Biochemist: The target is a bacterial thiol reductase thioredoxin. Its surface mixes greasy side chains around the cysteine pair with charged groups and exposed backbone, so a binder has to cover the former while replacing the water it strips from the latter.

The target's sequence is MTEALVGTPISEADFEEKVLKSPVPVLVEVWASECVPCPMMLRHLEPLLRPYLSRIRLFSLDASTQRQLAERFQIRSTPALLVFLNGQLVAHFVHQVDAAHIHERLKALLSEGGK

The starting design, a 94-residue minibinder, is QYYEAYRGKEGGWISKVRIPKKIGDKMLKLANIKKSEIAHPPQYQLSDDELKIYVIAKRKKPKEYDYFTFKYDLKTNKVELLEKEFFDLKNWRQ

In silico complex, binder last:
């Protein structure tokens, strides 16, 4: 059974409109087709994001095909999680996902966005 | 050899864990794989006195992998294989 949360695919063509101009926080799950650990690690990311799903937009980015975005945000390993607020990258979590750290950061970041 | 593990209250991943050689050998036997077939550094998740260990082994065909989940009880030093799951990286997000 697929328990993984999968964001809508995003590309260079729609990144500006959907991510940078978003009126709500945006989370971008970054993966790659050749990423051996991605299936397992992305599955474990889902529970960390679930409390926030009604307040954010969630996208997925294939770093192996969206190379200009990967270079722009210095994505050097996958999986990764990017957090954007008001068009600005405010957090970049890479391959090691510490649940307590992610939770604390998301809680702080999203509470500042006005309730 | 063995290593300290960080304990996460919500089951977070930890970056520095070394499994005793005897336990690592048992894991290879339980999964019926060779050390040379391990395709990526193992990932770990600590919760209380239980360490979840995720091992990825390559199959003979390119881009085909088996993902193993082990439970290692830190109090009893017992390890068991919980799950084996096949992934074909060509098709897992399609």
């Amino acid at each position: 059974m697929t328990e993984a949360l999968v964001g809508t695919p995003i590309s260079e063509a729609d990144f500006e409109e959907k991510v940078l101009k978003s009126p709500v926080p945006v989370l971008v799950e970054v993966w790659a087709s050749e990423c051996v650990p991605c299936p397992m690690m992305l599955r474990h990311l889902e529970p960390l994001l679930r409390p926030y799903l009604s307040r954010i937009r969630l996208f997925s980015l294939d770093a192996s095909t969206q190379r200009q975005l990967a270079e722009r945000f210095q994505i050097r390993s996958t999986p990764a999680l990017l957090v954007f607020l008001n068009g600005q990258l405010v957090a970049h979590f890479v391959h090691q996902v510490d649940a307590a750290h992610i939770h604390e950061r998301l809680k702080a970041l999203l509470s500042e966005g006005g309730k | 050899q063995y290593y300290e593990a960080y304990r996460g209250k919500e089951g977070g991943w930890i970056s520095k864990v070394r499994i005793p050689k005897k336990i690592g050998d048992k894991m290879l036997k339980l999964a019926n794989i060779k050390k040379s077939e391990i395709a990526h550094p193992p990932q770990y998740q600590l919760s209380d006195d239980e360490l979840k260990i995720y091992v990825i082994a390559k199959r003979k065909k390119p881009k085909e992998y088996d993902y193993f989940t082990f439970k290692y009880d830190l109090k009893t030093n017992k390890v068991e294989l919980l799950e084996k799951e096949f992934f074909d990286l060509k098709n897992w997000r399609q």

Structural biologist: Every structure and binding effect we discuss is computed rather than measured. The binder starts with Y54, I56, Y67 and W92 lying along the target's stretch from V36 to H44. Each trial is compared with the working design, the best one so far.

Biochemist: Would R to Q at position 7, in the binder's first strand, tighten or loosen the grip?

Structural biologist: Tighten it greatly, the prediction says. R7 has no lasting contact and Q7 only grazes target D98, but the binder settles differently. Its E10 gains target F93 and a salt bridge to R105, and its G11 bonds backbone to backbone with target H92, while its W13 leaves target H44. The benefit probably comes from this repositioning. This becomes the working design.

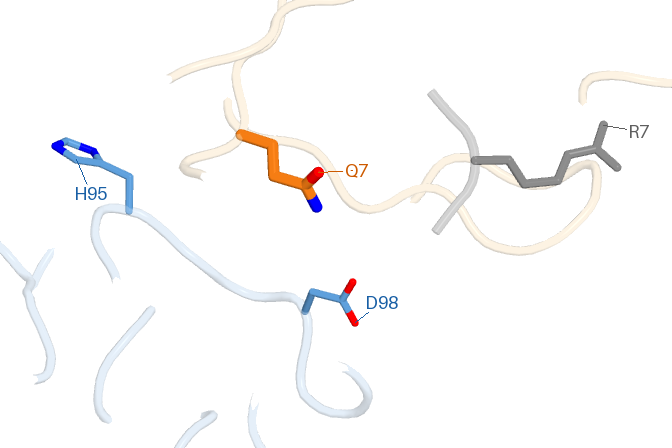
R to Q at position 7 near target H95 and D98, with the old binder laid onto the new pose; the old side chain is gray, the new one orange and target residues blue. Here and below, any dashes link polar atoms that lie close in one sampled model; the text follows the consensus of the predictions, so the two can differ.

Biochemist: Were the binder to carry M to F at position 27, in its first helix, how would it fare?

Structural biologist: Likely on par with the working design, which stays. Neither side chain keeps contact with the target.

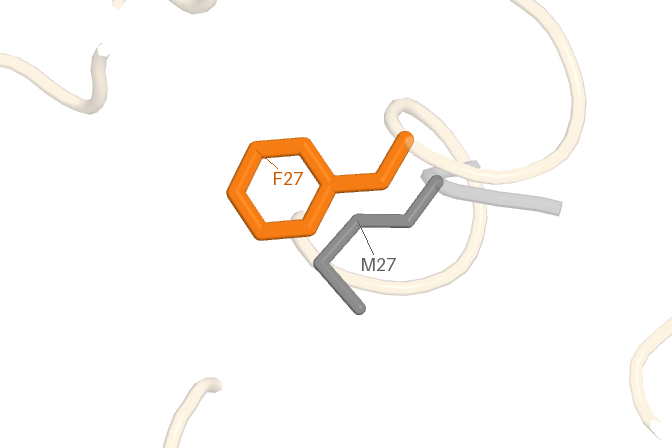
M to F at position 27, with no target residue close enough to draw.

Biochemist: What do I to S at position 14 and N to K at position 91 do to binding strength?

Structural biologist: Predicted strength increases, and both carry forward. In the second strand, S14 brushes target V94 and H95, where isoleucine has no steady contact. Loop position 91 engages nothing either way. These contacts explain little, and neither substitution can take the credit alone.

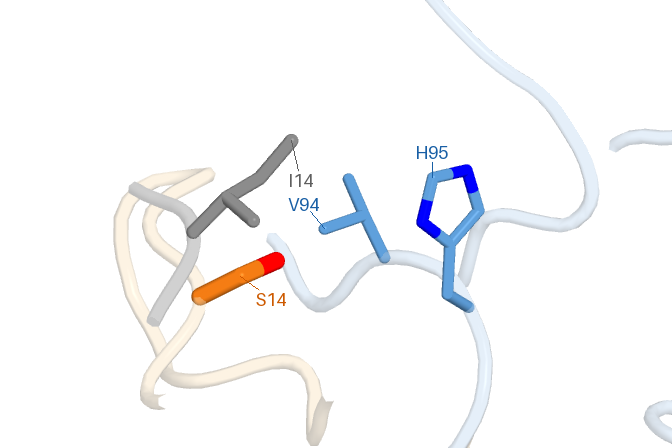
I to S at position 14, beside target V94 and H95.

Biochemist: With Q to S at position 45 and R to L at position 93, is the variant predicted to bind better?

Structural biologist: No, far worse. In the third strand, S45 rests against target D98 but lacks glutamine's hydrogen bond to the V97 backbone. The binder's loop residue R93 now lies on target W31 and forms a salt bridge with E29. Leucine keeps W31 and adds V6, but cannot pair with a charge. Either loss could matter.

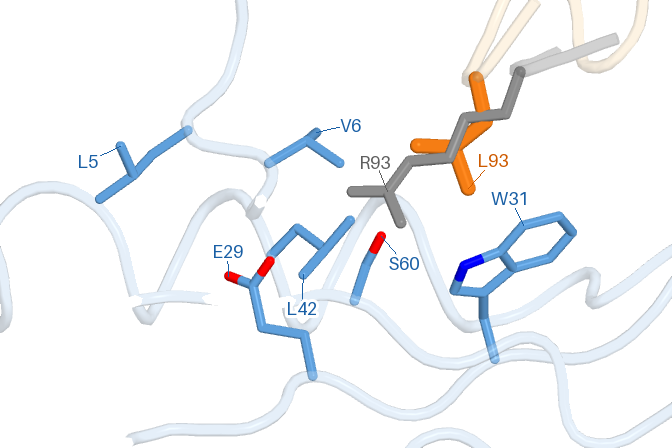
R to L at position 93, near target V6, E29 and W31.

Biochemist: Tell me if Q to E at position 45 with Y to L at position 54 compromises binding.

Structural biologist: No, predicted binding is intact, though no better, so the working design stays. E45 trades the bond to target V97 for one to Q96. In the fourth strand, L54 keeps target M40 and picks up M41, giving up tyrosine's reach to H44 and Q96. The replacement contacts may compensate.

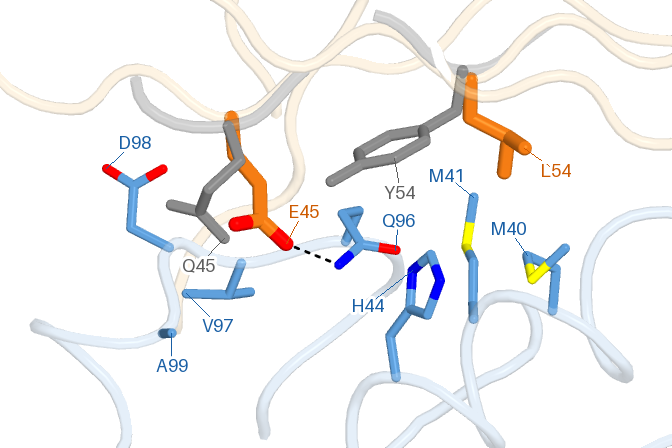
Q to E at position 45 and Y to L at position 54, near target M40, M41, H44, Q96 and V97.

Biochemist: Would E to K at position 85 with L to M at position 89 tighten or loosen the grip?

Structural biologist: Loosen it, as modelled. E85, in the sixth strand, forms a salt bridge with target R43. Lysine puts a positive charge there instead, although binder E83 steps in to pair with the arginine. Loop residue M89 keeps leucine's contacts with target C35, V36 and P39 but loses E34. Repulsion is the likelier cause, though it isn't isolated.

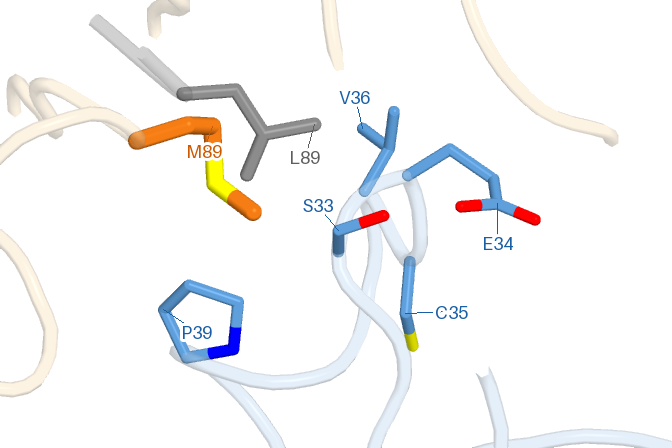
L to M at position 89, near target E34, C35, V36 and P39.

Biochemist: How would the binder fare with G to P at position 8 and R to A at position 93?

Structural biologist: Likely far worse, and the prediction cannot place the binder reliably. In the working design, G8 bonds to the backbone of target Q96, and R93 holds target E29 and W31. Proline restricts the backbone and has no amide hydrogen, while alanine lacks arginine's reach and charge. Either could be responsible.

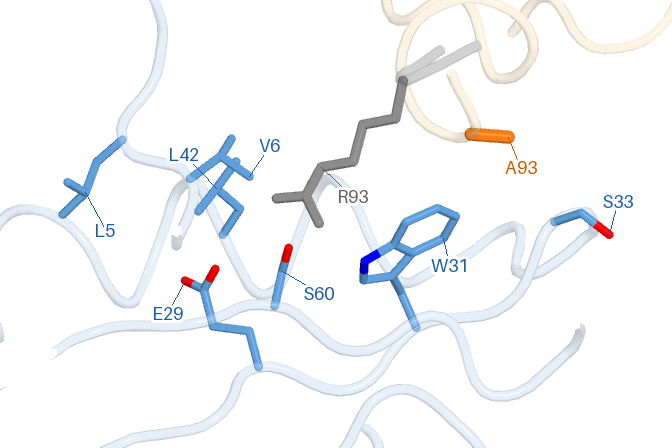
R to A at position 93, with target E29 and W31 among the residues drawn.

Biochemist: What is the impact of E to D at position 10 together with E to D at position 85?

Structural biologist: Computed binding strength decreases. Both salt bridges survive, to target R105 and R43 respectively, but D10 loses target A91. The backbone bonds from binder G8 to target Q96 and from binder G12 to target H92 also go. Shorter acids may keep their partners at the cost of the fit elsewhere.

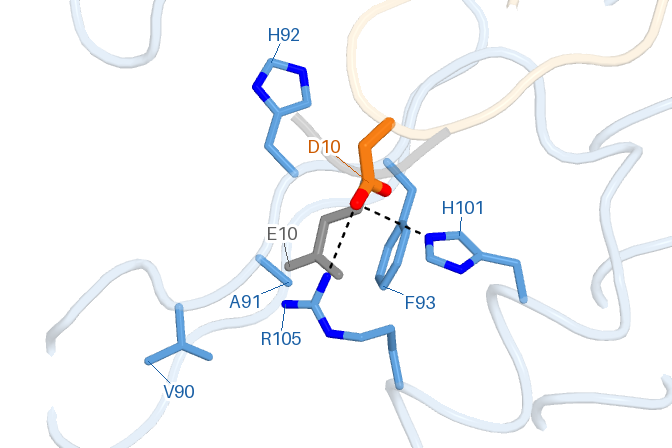
E to D at position 10, near target A91, F93, H101 and R105.

Biochemist: Is a variant with G to N at position 8 and Y to N at position 67 the better binder?

Structural biologist: No, it is predicted worse. N8 loses glycine's backbone bond to target Q96. Y67, in the fifth strand, covers target P39 and M40 and hydrogen-bonds to the V36 backbone, whereas the shorter asparagine retains only M40. The binder also moves, and the blame can't be divided.

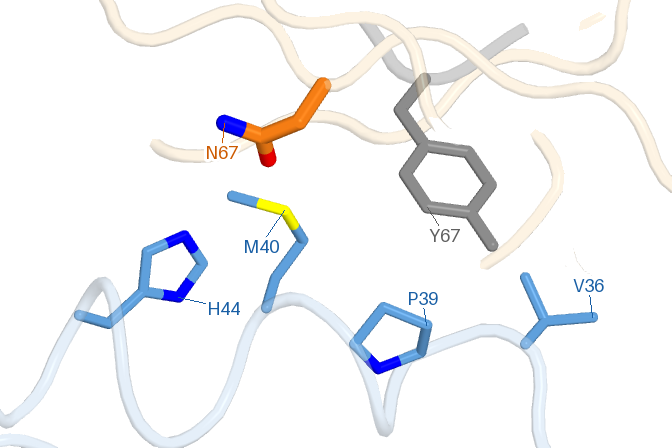
Y to N at position 67, near target V36, P39 and M40.

Biochemist: Tell me if R to M at position 93, by itself, compromises binding.

Structural biologist: Yes, severely, in the prediction. Like leucine, methionine lies against target V6 and W31 but leaves E29 without its salt bridge. With this substitution isolated, and all the uncharged replacements appearing in far worse designs, I infer that hydrophobic contact cannot stand in for arginine's charge here.

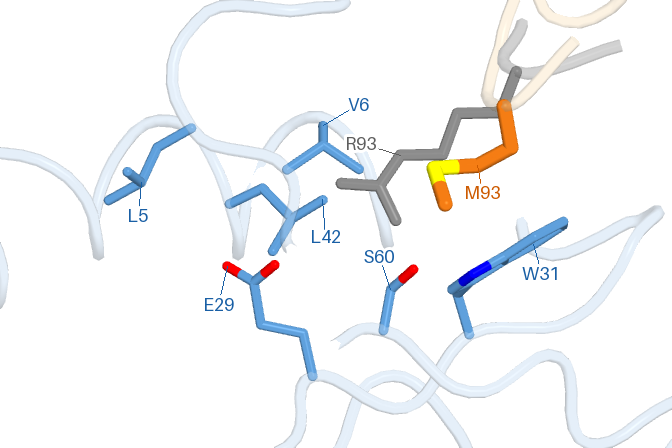
R to M at position 93, near target V6, E29 and W31.

Biochemist: Would Q to D at position 7 with G to F at position 12 tighten or loosen the grip?

Structural biologist: The modelled grip loosens greatly. D7 loses glutamine's contact with target D98, and F12 loses glycine's backbone bond to target H92. Binder G8 and K9 let go of their partners too. An acid could be repelled by D98, and a bulky ring could obstruct the close approach of backbones, but this trial can't separate the effects.

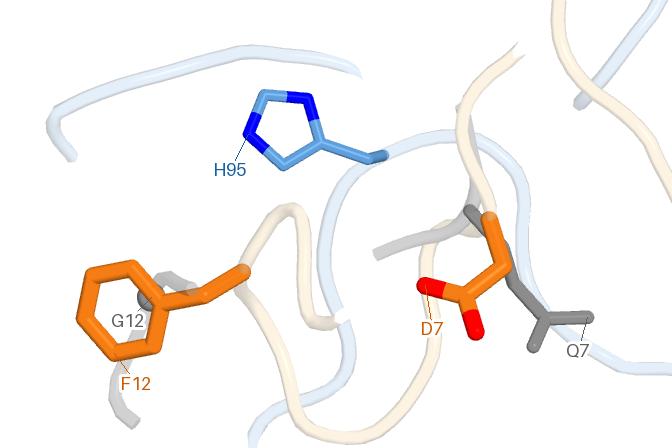
G to F at position 12 and Q to D at position 7 with target H95, the old binder laid onto the new pose.

Biochemist: Were the binder to carry only Q to I at position 45, how would it fare?

Structural biologist: Likely worse than the working design. Isoleucine touches target V97 and D98 but cannot make glutamine's hydrogen bond. Since the glutamate variant finds another bond and holds level, this position seems to suit a polar side chain that can bond to that target loop.

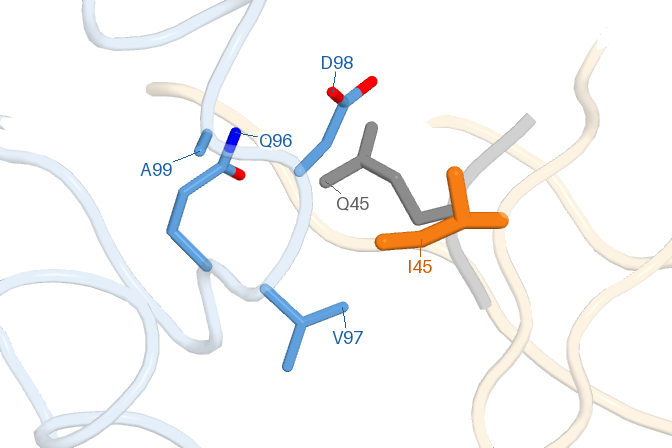
Q to I at position 45, beside target Q96, V97, D98 and A99.

Biochemist: What does Y to K at position 67 do to binding strength?

Structural biologist: Predicted strength falls sharply. Lysine keeps target M40 and finds a hydrogen bond to H44 but, like asparagine, loses P39 and the V36 backbone. Tyrosine probably fits because its ring covers a nonpolar patch while its hydroxyl reaches the backbone.

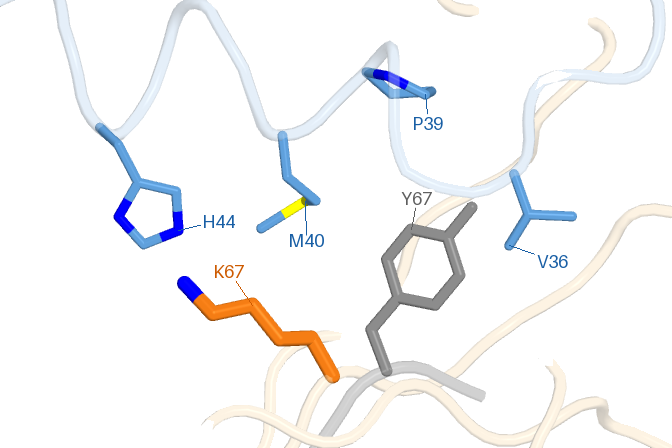
Y to K at position 67, near target V36, P39, M40 and H44.

Biochemist: Is the variant with Q to S at position 43 and L to M at position 89 predicted to be better?

Structural biologist: Yes, and both join the working design. In the third strand, S43 still touches target Q96, but drops glutamine's bond to that backbone and its contact with M41. M89 keeps only target P39, losing E34, C35 and V36. The thinner contacts don't explain the gain, and neither substitution is isolated. Still, M89 appearing in a better design strengthens the case against K85 earlier.

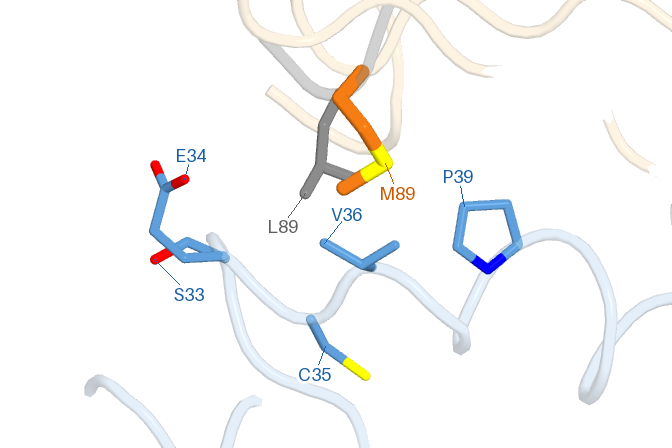
L to M at position 89, near target E34, C35, V36 and P39.

Biochemist: Tell me if E to D at position 10, on its own, compromises binding.

Structural biologist: No, computed binding is about the same, so glutamate stays. Aspartate keeps target A91, F93 and the R105 salt bridge, and exchanges H101 for a bond to the H92 backbone. The earlier loss with paired aspartates may therefore stem from position 85 or the combination, although the working design has changed since.

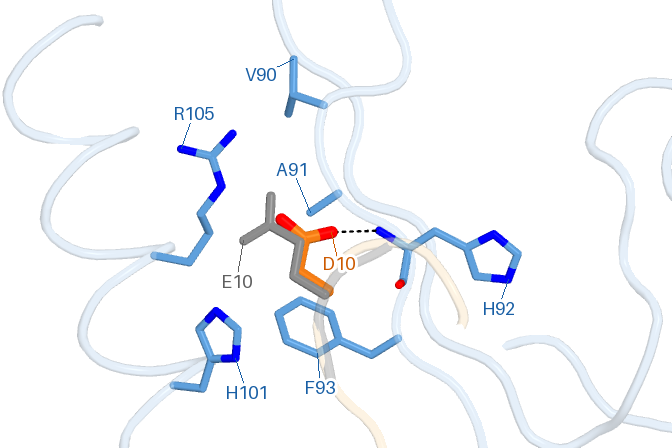
E to D at position 10, near target H92, F93, H101 and R105.

Biochemist: Would K to Y at position 9, in the first strand, tighten or loosen the grip?

Structural biologist: Loosen it greatly, by prediction. Lysine's salt bridge with target D98 gives way to glancing contacts with H92, F93, V94 and V97, and backbone bonds from binder G8 and G12 are lost. The salt bridge also vanishes in the E45 and L54 variant, which holds level, so the disturbed backbone pairing probably contributes.

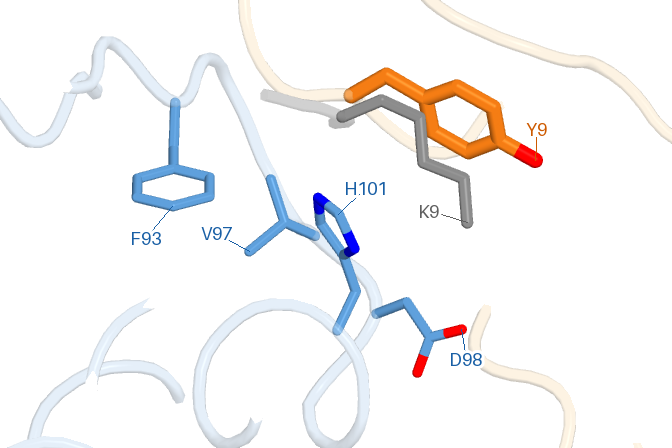
K to Y at position 9, near target F93, V97, D98 and H101.

Biochemist: How would the binder fare with E to P at position 10?

Structural biologist: Likely on par, so the working design stands. Proline gives up the salt bridge to target R105 but still rests on F93 and H101, and its backbone bonds to H92 as binder G11's bond there disappears. The charge looks dispensable when those contacts hold.

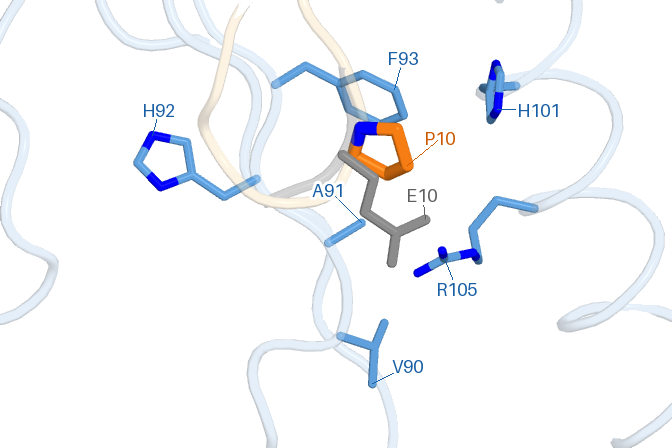
E to P at position 10, near target H92, F93, H101 and R105.

Biochemist: Which design comes out best overall?

Structural biologist: The one carrying Q7, S14, S43, M89 and K91. It is predicted to bind far better than the start, with a confidently modelled interface.

Its sequence is QYYEAYQGKEGGWSSKVRIPKKIGDKMLKLANIKKSEIAHPPSYQLSDDELKIYVIAKRKKPKEYDYFTFKYDLKTNKVELLEKEFFDMKKWRQ

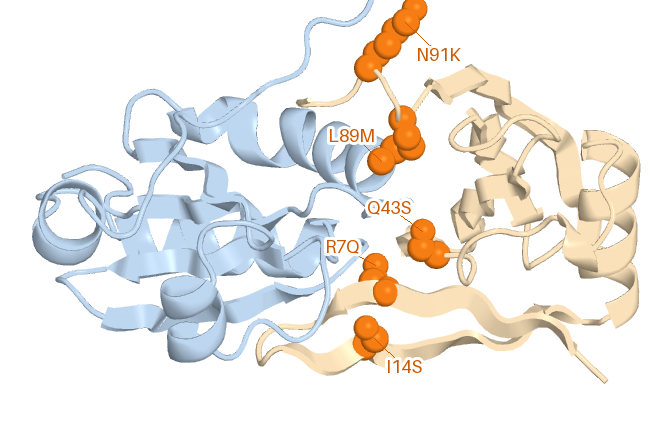
The final complex, with the target pale blue, the binder pale orange and side chains that differ from the start as orange spheres.

Biochemist: So what does this target want from a binder?

Structural biologist: The predictions favor arginine at binder position 93, pairing with target E29 and lying on W31, and tyrosine at 67, covering target P39 and M40 while bonding to the V36 backbone. Binder Y54, I56, F87 and W92 supply further nonpolar cover, though only position 54 is varied here.

They also favor backbone pairing with the target's stretch from H92 to D98, using binder glycines at 8, 11 and 12, with glutamine at 7 and lysine at 9. Position 45 suits a hydrogen-bonding side chain, and position 85 appears to prefer glutamate opposite target R43. Position 10 is more forgiving, accepting aspartate or proline.

On these predictions, avoid uncharged replacements at 93, losing the ring at 67, tyrosine at 9 and isoleucine at 45. On weaker evidence from paired substitutions, avoid replacing the glycines at 8 and 12, an acid at 7 or a positive charge at 85.